Q: The target is the oxalurate catabolism protein HpxZ from Actinoplanes: MEIDRPDVIAEVGAAFEAYERALVANDVEAILGFFAPRALRYGIADQQAGIEEQAEWRLAQGGLPPGRRLKDTDIQAYGVSTAIVTTLFGYPGSDVLGRQSQTWVRLPEGWRIVHAHVSEPSA

The starting minibinder is: GRRAFRKRMRRELLAFNRFQRKEGLPPDAEVQKLLKDFASSDFDTPAERRRFERKFRAHQRRYERIARAQR

A: All structures and binding effects here are computed predictions, not experimental measurements.

Q: Does the binder swap R11K compromise predicted binding relative to the starting design?

A: No, it roughly matches it. Neither arginine nor lysine at this spot in the binder's first helix keeps a steady hold on the target. Elsewhere, binder Lys36 gains contact with target Ala60. The starting design remains the template, the best design so far, on which each round builds.

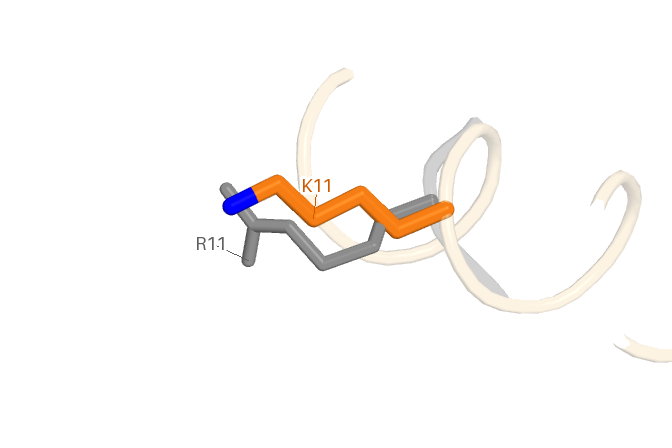
R11K has no target residue near enough to draw; close-ups show old side chains in gray, new ones in orange and target residues in blue. Here and below, any dashes link polar atoms that lie close in one sampled model; only those that persist from model to model count as bonds in the text.

Q: Up, down or flat: how does L13I affect predicted binding?

A: Down, by a lot. Leu13 in the binder's first helix only grazes target Leu59, while isoleucine rests against it, so the contacts don't explain the loss. Possibly isoleucine, which branches close to the backbone, suits this helix less well.

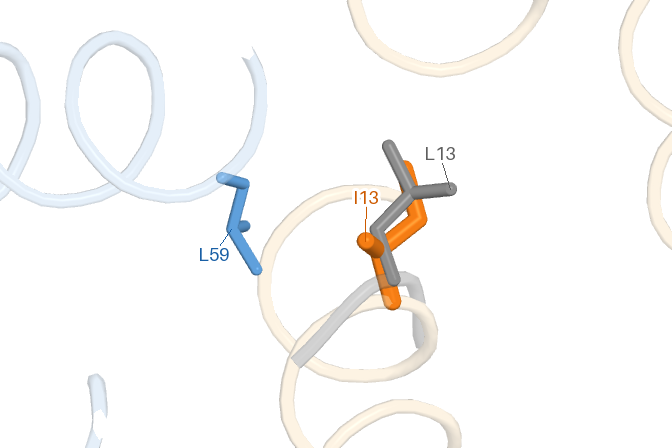
L13I is shown beside target Leu59.

Q: Is modelled binding lower or higher after R6H with R21K?

A: Much lower. In the template's first helix, Arg6 and Arg21 form salt bridges with target Glu56 and Asp27, respectively. The variant cannot be placed reliably on the target. Histidine is mostly uncharged and lysine has less reach than arginine, so either bridge could suffer.

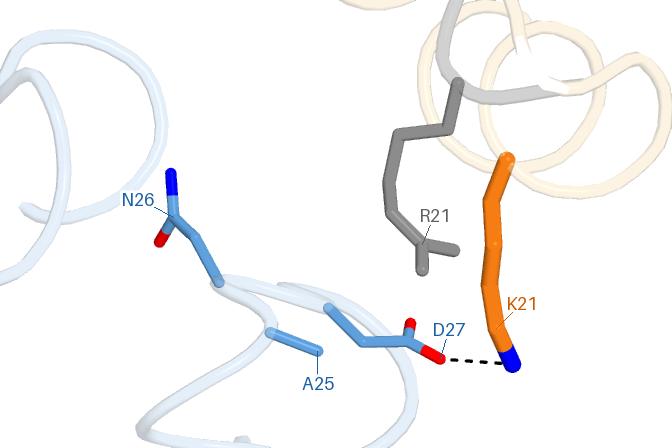
R21K is shown with target Ala25, Asn26 and Asp27.

Q: Do N17Q and R21A together compromise predicted binding?

A: Yes, severely, and no dependable binding arrangement emerges. Binder Asn17 normally lies against target Leu59, where the longer glutamine may fit poorly, and alanine cannot replace binder Arg21 in its bridge to target Asp27. Either swap could be responsible.

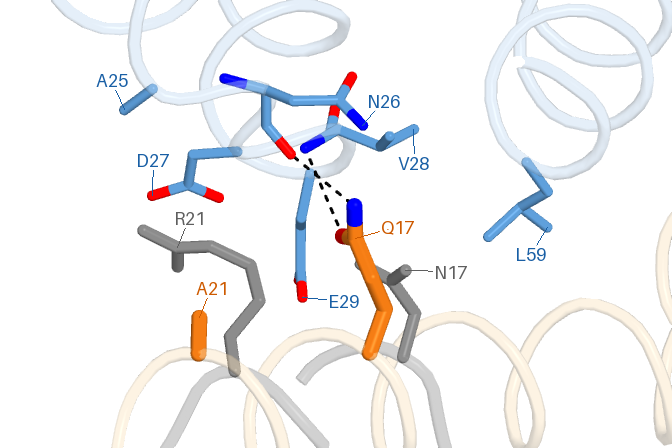
N17Q and R21A appear with target Ala25 through Glu29 and Leu59.

Q: Does L14F with R18E send expected binding up, down or leave it flat?

A: Sharply down, with the binder's placement uncertain. In the template's first helix, Leu14 nestles among target Glu29, Ala55 and Leu59, while Arg18 forms a salt bridge with that same Glu29. Reversing the charge probably brings repulsion, though this round cannot separate that from phenylalanine's added bulk.

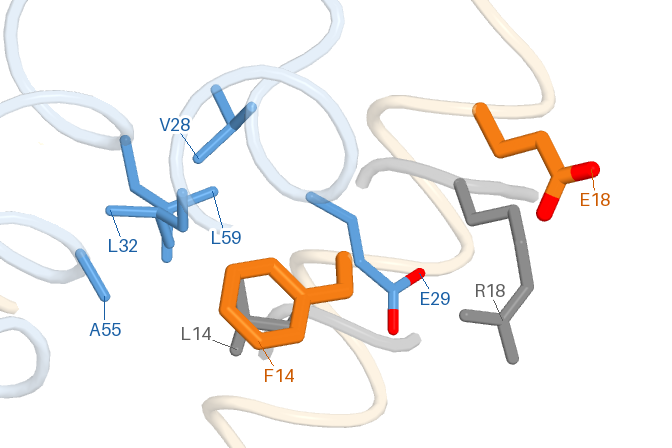
L14F and R18E appear with target Val28, Glu29, Leu32, Ala55 and Leu59.

Q: Is predicted binding lower or higher after R10Y and L13M?

A: Far lower. Arg10, in the binder's first helix, lies along target Glu52, Ala55 and Glu56 and bridges to both glutamates. Tyrosine keeps only the Ala55 contact. Binder Met13 meets target Leu59, and binder Asn17 gains hydrogen bonds to the target backbone at Asn26 and Val28, but the lost charge pairing likely outweighs these gains.

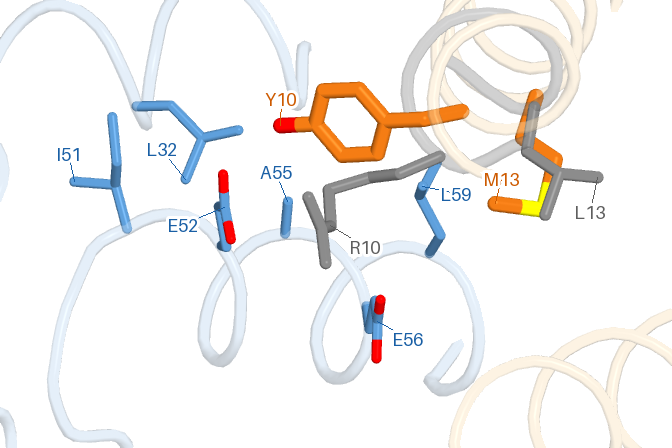
R10Y and L13M are shown with target residues including Glu52, Ala55, Glu56 and Leu59.

Q: Does pairing L14F with R21M compromise modelled binding?

A: Yes, it does. Binder Phe14 keeps leucine's partners and adds target Val28 and Leu32. Binder Met21 touches target Ala25, Asn26 and Asp27, but has no charge for the Asp27 salt bridge. Binder Leu13 and Asn17 also gain contacts, which suggests that touching more surface does not make up for that bridge, although neither swap is isolated.

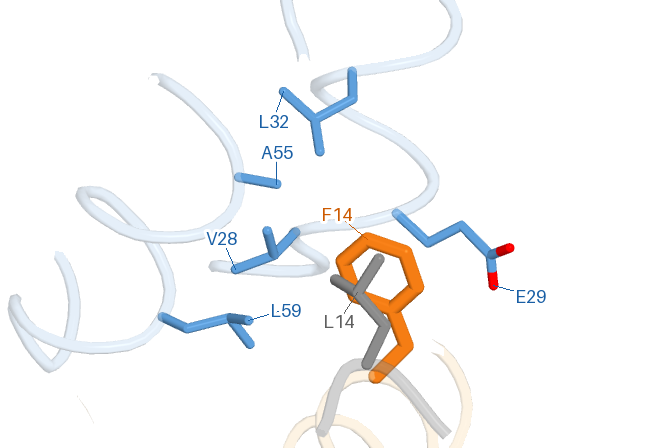
L14F is shown among target Val28, Glu29, Leu32, Ala55 and Leu59.

Q: Up, down or flat: what is the prediction for R10W with K36Y?

A: Steeply down, with no trustworthy bound structure. Tryptophan cannot reproduce the salt bridges from binder Arg10 to target Glu52 and Glu56. Lys36, in the binder's second helix, only brushes target Ala60 in the template, so losing the arginine seems the likelier cause.

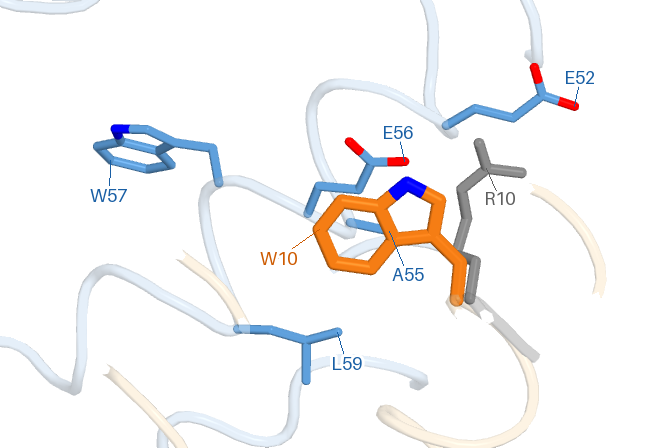
R10W, laid onto the template's pose, appears with target Glu52, Ala55, Glu56, Trp57 and Leu59.

Q: Is computed binding lower or higher after R11K plus P26E?

A: Neither; it is essentially the same. Binder position 11 and loop position 26 make no lasting target contact before or after, which probably explains their tolerance. Binder Lys36 again picks up target Ala60, and the template stays unchanged.

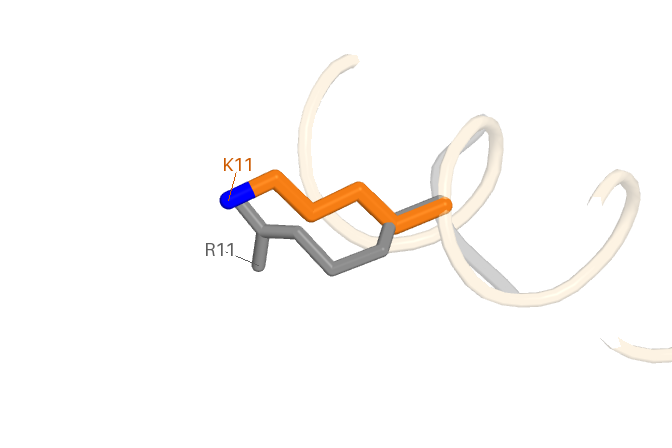
R11K is shown with no target residue close enough to draw.

Q: Do R6E and L14V compromise expected binding?

A: Yes, heavily, and where the binder would sit becomes unclear. R6E puts a negative charge where the binder paired with target Glu56. L14V shortens a side chain that reached target Glu29, Ala55 and Leu59. Repulsion and a looser fit are both plausible.

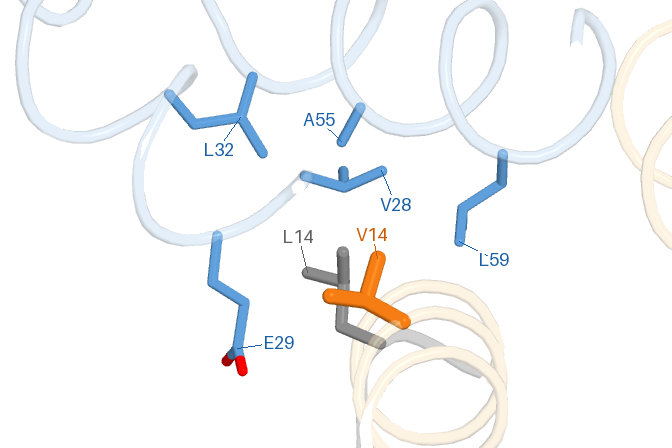
L14V, laid onto the template's pose, appears with target Val28, Glu29, Leu32, Ala55 and Leu59.

Q: Is predicted binding up, down or flat with R6F and R18H?

A: Far down, with no convincing placement. The binder's Arg6 and Arg18 pair with target Glu56 and Glu29, and neither replacement offers a dependable positive charge. These acidic target residues appear to need charged partners.

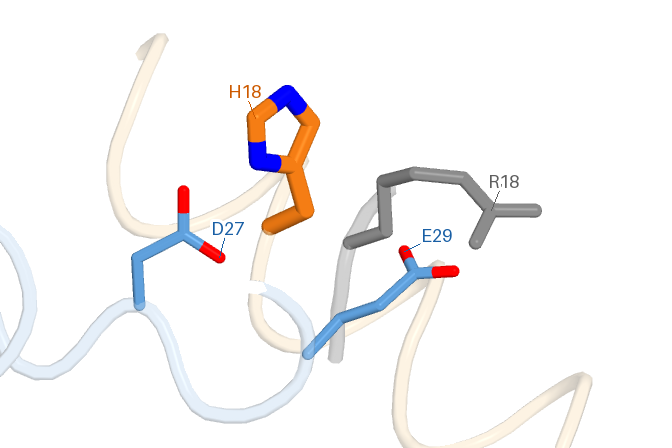
R18H is shown near target Asp27 and Glu29.

Q: Is modelled binding lower or higher after K22E with L35R?

A: Higher. Leu35 in the binder's second helix touches target Leu59 and Ala60. Arginine gives up Ala60 but stays against Leu59 and hydrogen bonds to its backbone, while binder Lys36 settles against Ala60. Binder position 22 has no steady contact either way. The new hydrogen bond may help, though K22E could also contribute. Both swaps enter the template.

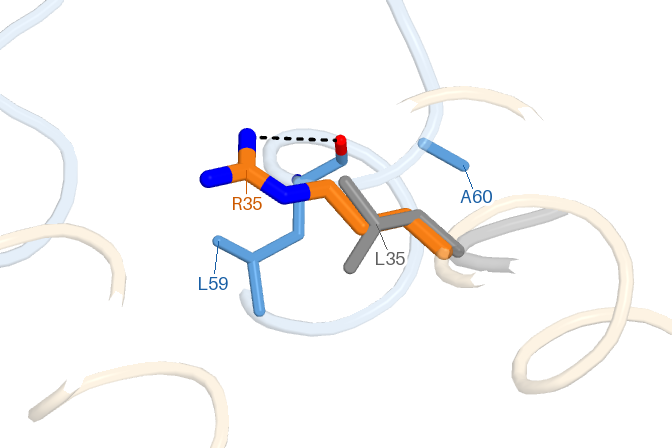
L35R is shown with target Leu59 and Ala60.

Q: Does Q32Y compromise predicted binding relative to this new template?

A: No, it's an improvement. Gln32 in the binder's second helix only skims target Leu59, Gln61 and Gly62. Tyrosine lies against target Ala60, Gln61 and Gly62, where a helix gives way to a loop, and its broad ring probably covers that surface better. Binder Arg21 also gains a hydrogen bond to the backbone of target Ala25. Q32Y is carried forward.

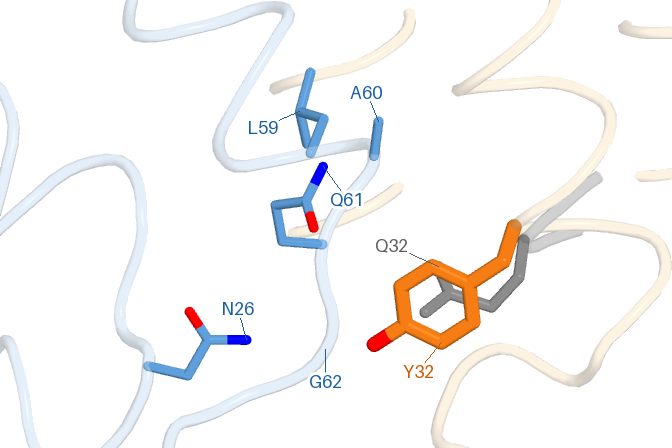
Q32Y appears with target Asn26 and Leu59 through Gly62.

Q: Up, down or flat: how does N17Y affect computed binding?

A: Down, by a wide margin. The binder's small Asn17 sits against target Leu59, and with tyrosine there no reliable complex emerges. The ring may simply be too large for this part of the interface.

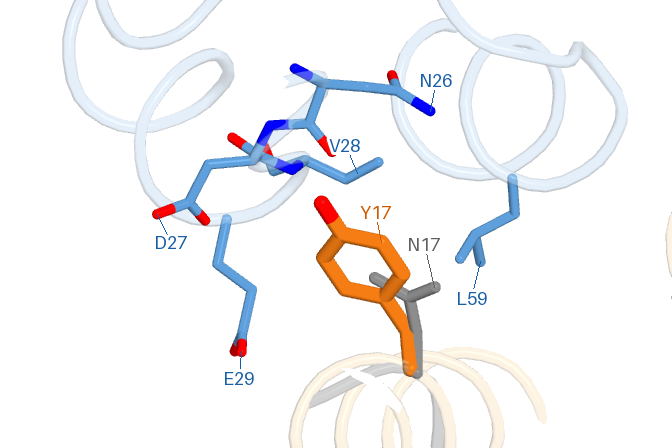
N17Y, laid onto the template's pose, appears with target Asn26 through Glu29 and Leu59.

Q: Is expected binding lower or higher after F38E?

A: Much lower, and the binder's position is left unresolved. Phe38 in its second helix leans on target Glu56. Glutamate removes the aromatic surface and would set one negative charge beside another, a likely source of repulsion.

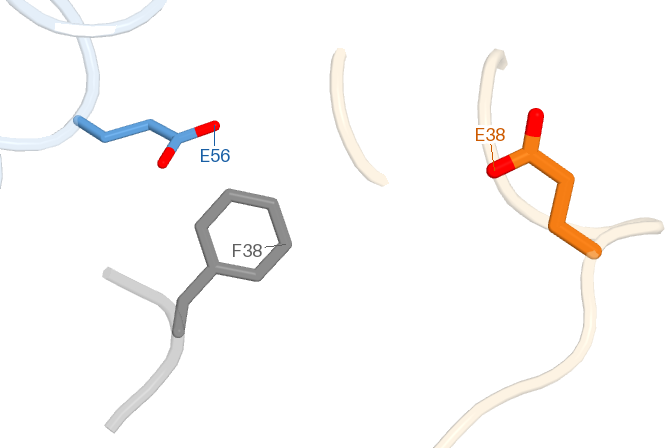
F38E, laid onto the template's pose, is shown beside target Glu56.

Q: Do R10Q and R21K compromise predicted binding?

A: Yes, greatly. Binder Gln10 still touches target Glu52 and Ala55 and hydrogen bonds to the Glu52 backbone, but the bridges to Glu52 and Glu56 vanish. Binder Lys21 touches target Asp27 without arginine's salt bridge or its bond to target Ala25. Lysine keeps the charge, so arginine's reach and shape may matter too.

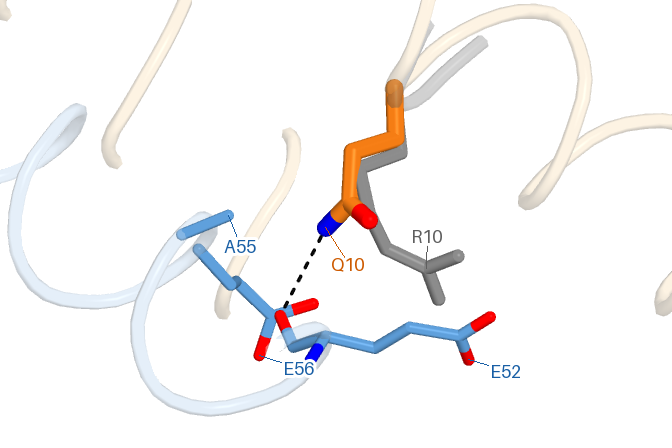
R10Q is shown with target Glu52, Ala55 and Glu56.

Q: Does modelled binding go up, down or stay flat with L13F and K36L?

A: It goes far down, with no credible bound arrangement. In the template, Leu13 is at the edge of contact with target Leu59, and Lys36 rests on target Ala60. A rigid ring might crowd the first site, or leucine might suit the second poorly; the contacts don't settle it.

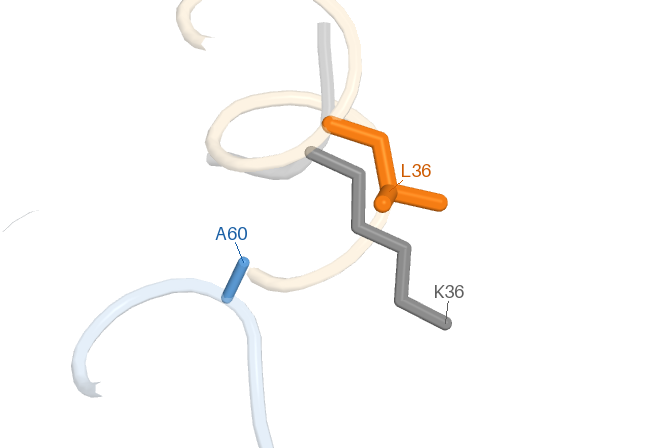
K36L, laid onto the template's pose, is shown beside target Ala60.

Q: Is predicted binding lower or higher after L13M with R35A?

A: Higher, and both swaps are kept. Binder Met13 sits against target Leu59, which leucine hardly reached. Binder Ala35 loses arginine's backbone hydrogen bond but touches both Leu59 and Ala60. Binder Leu14 adds target Leu32, while binder Arg10 stops lying against target Glu56 and binder Arg21 loses its bond to target Ala25. Flexible methionine and small alanine may together allow a closer fit around Leu59.

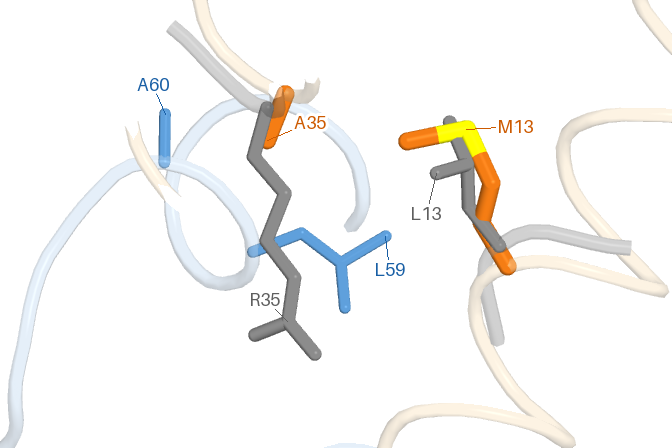
R35A and L13M appear with target Leu59 and Ala60.

Q: Which design is best overall?

A: The one carrying L13M, K22E, Q32Y and L35A relative to the start. It is predicted to bind far better than the starting design, with a confidently modelled interface: GRRAFRKRMRREMLAFNRFQREEGLPPDAEVYKLAKDFASSDFDTPAERRRFERKFRAHQRRYERIARAQR

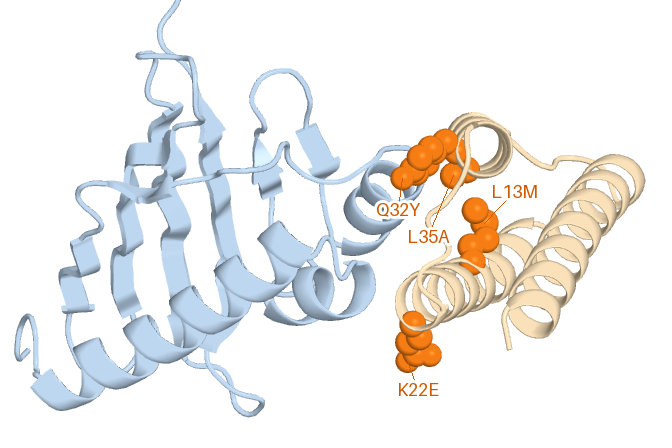
The final complex shows the target in pale blue, the binder in pale orange and side chains that differ from the start as orange spheres.

Q: What does this target want from a binder?

A: The predictions favor arginines along the binder's first helix facing the target's acids: Arg6 to Glu56, Arg10 to Glu52 and Glu56, Arg18 to Glu29, and Arg21 to Asp27. Every variant replacing one fares worse, though each carries a second swap.

Around target Leu59, they favor a snug fit from the binder's Met13, Leu14, compact Asn17 and small Ala35, with the methionine and alanine supported as a pair. Aromatic rings suit binder position 32, over target Ala60 to Gly62, and position 38, against target Glu56. Binder positions 11 and 26 tolerate the swaps tried.

The predictions argue against isoleucine at binder position 13, a bulky ring at 17, acidic side chains facing the target's glutamates, and trading salt bridges for extra surface contact.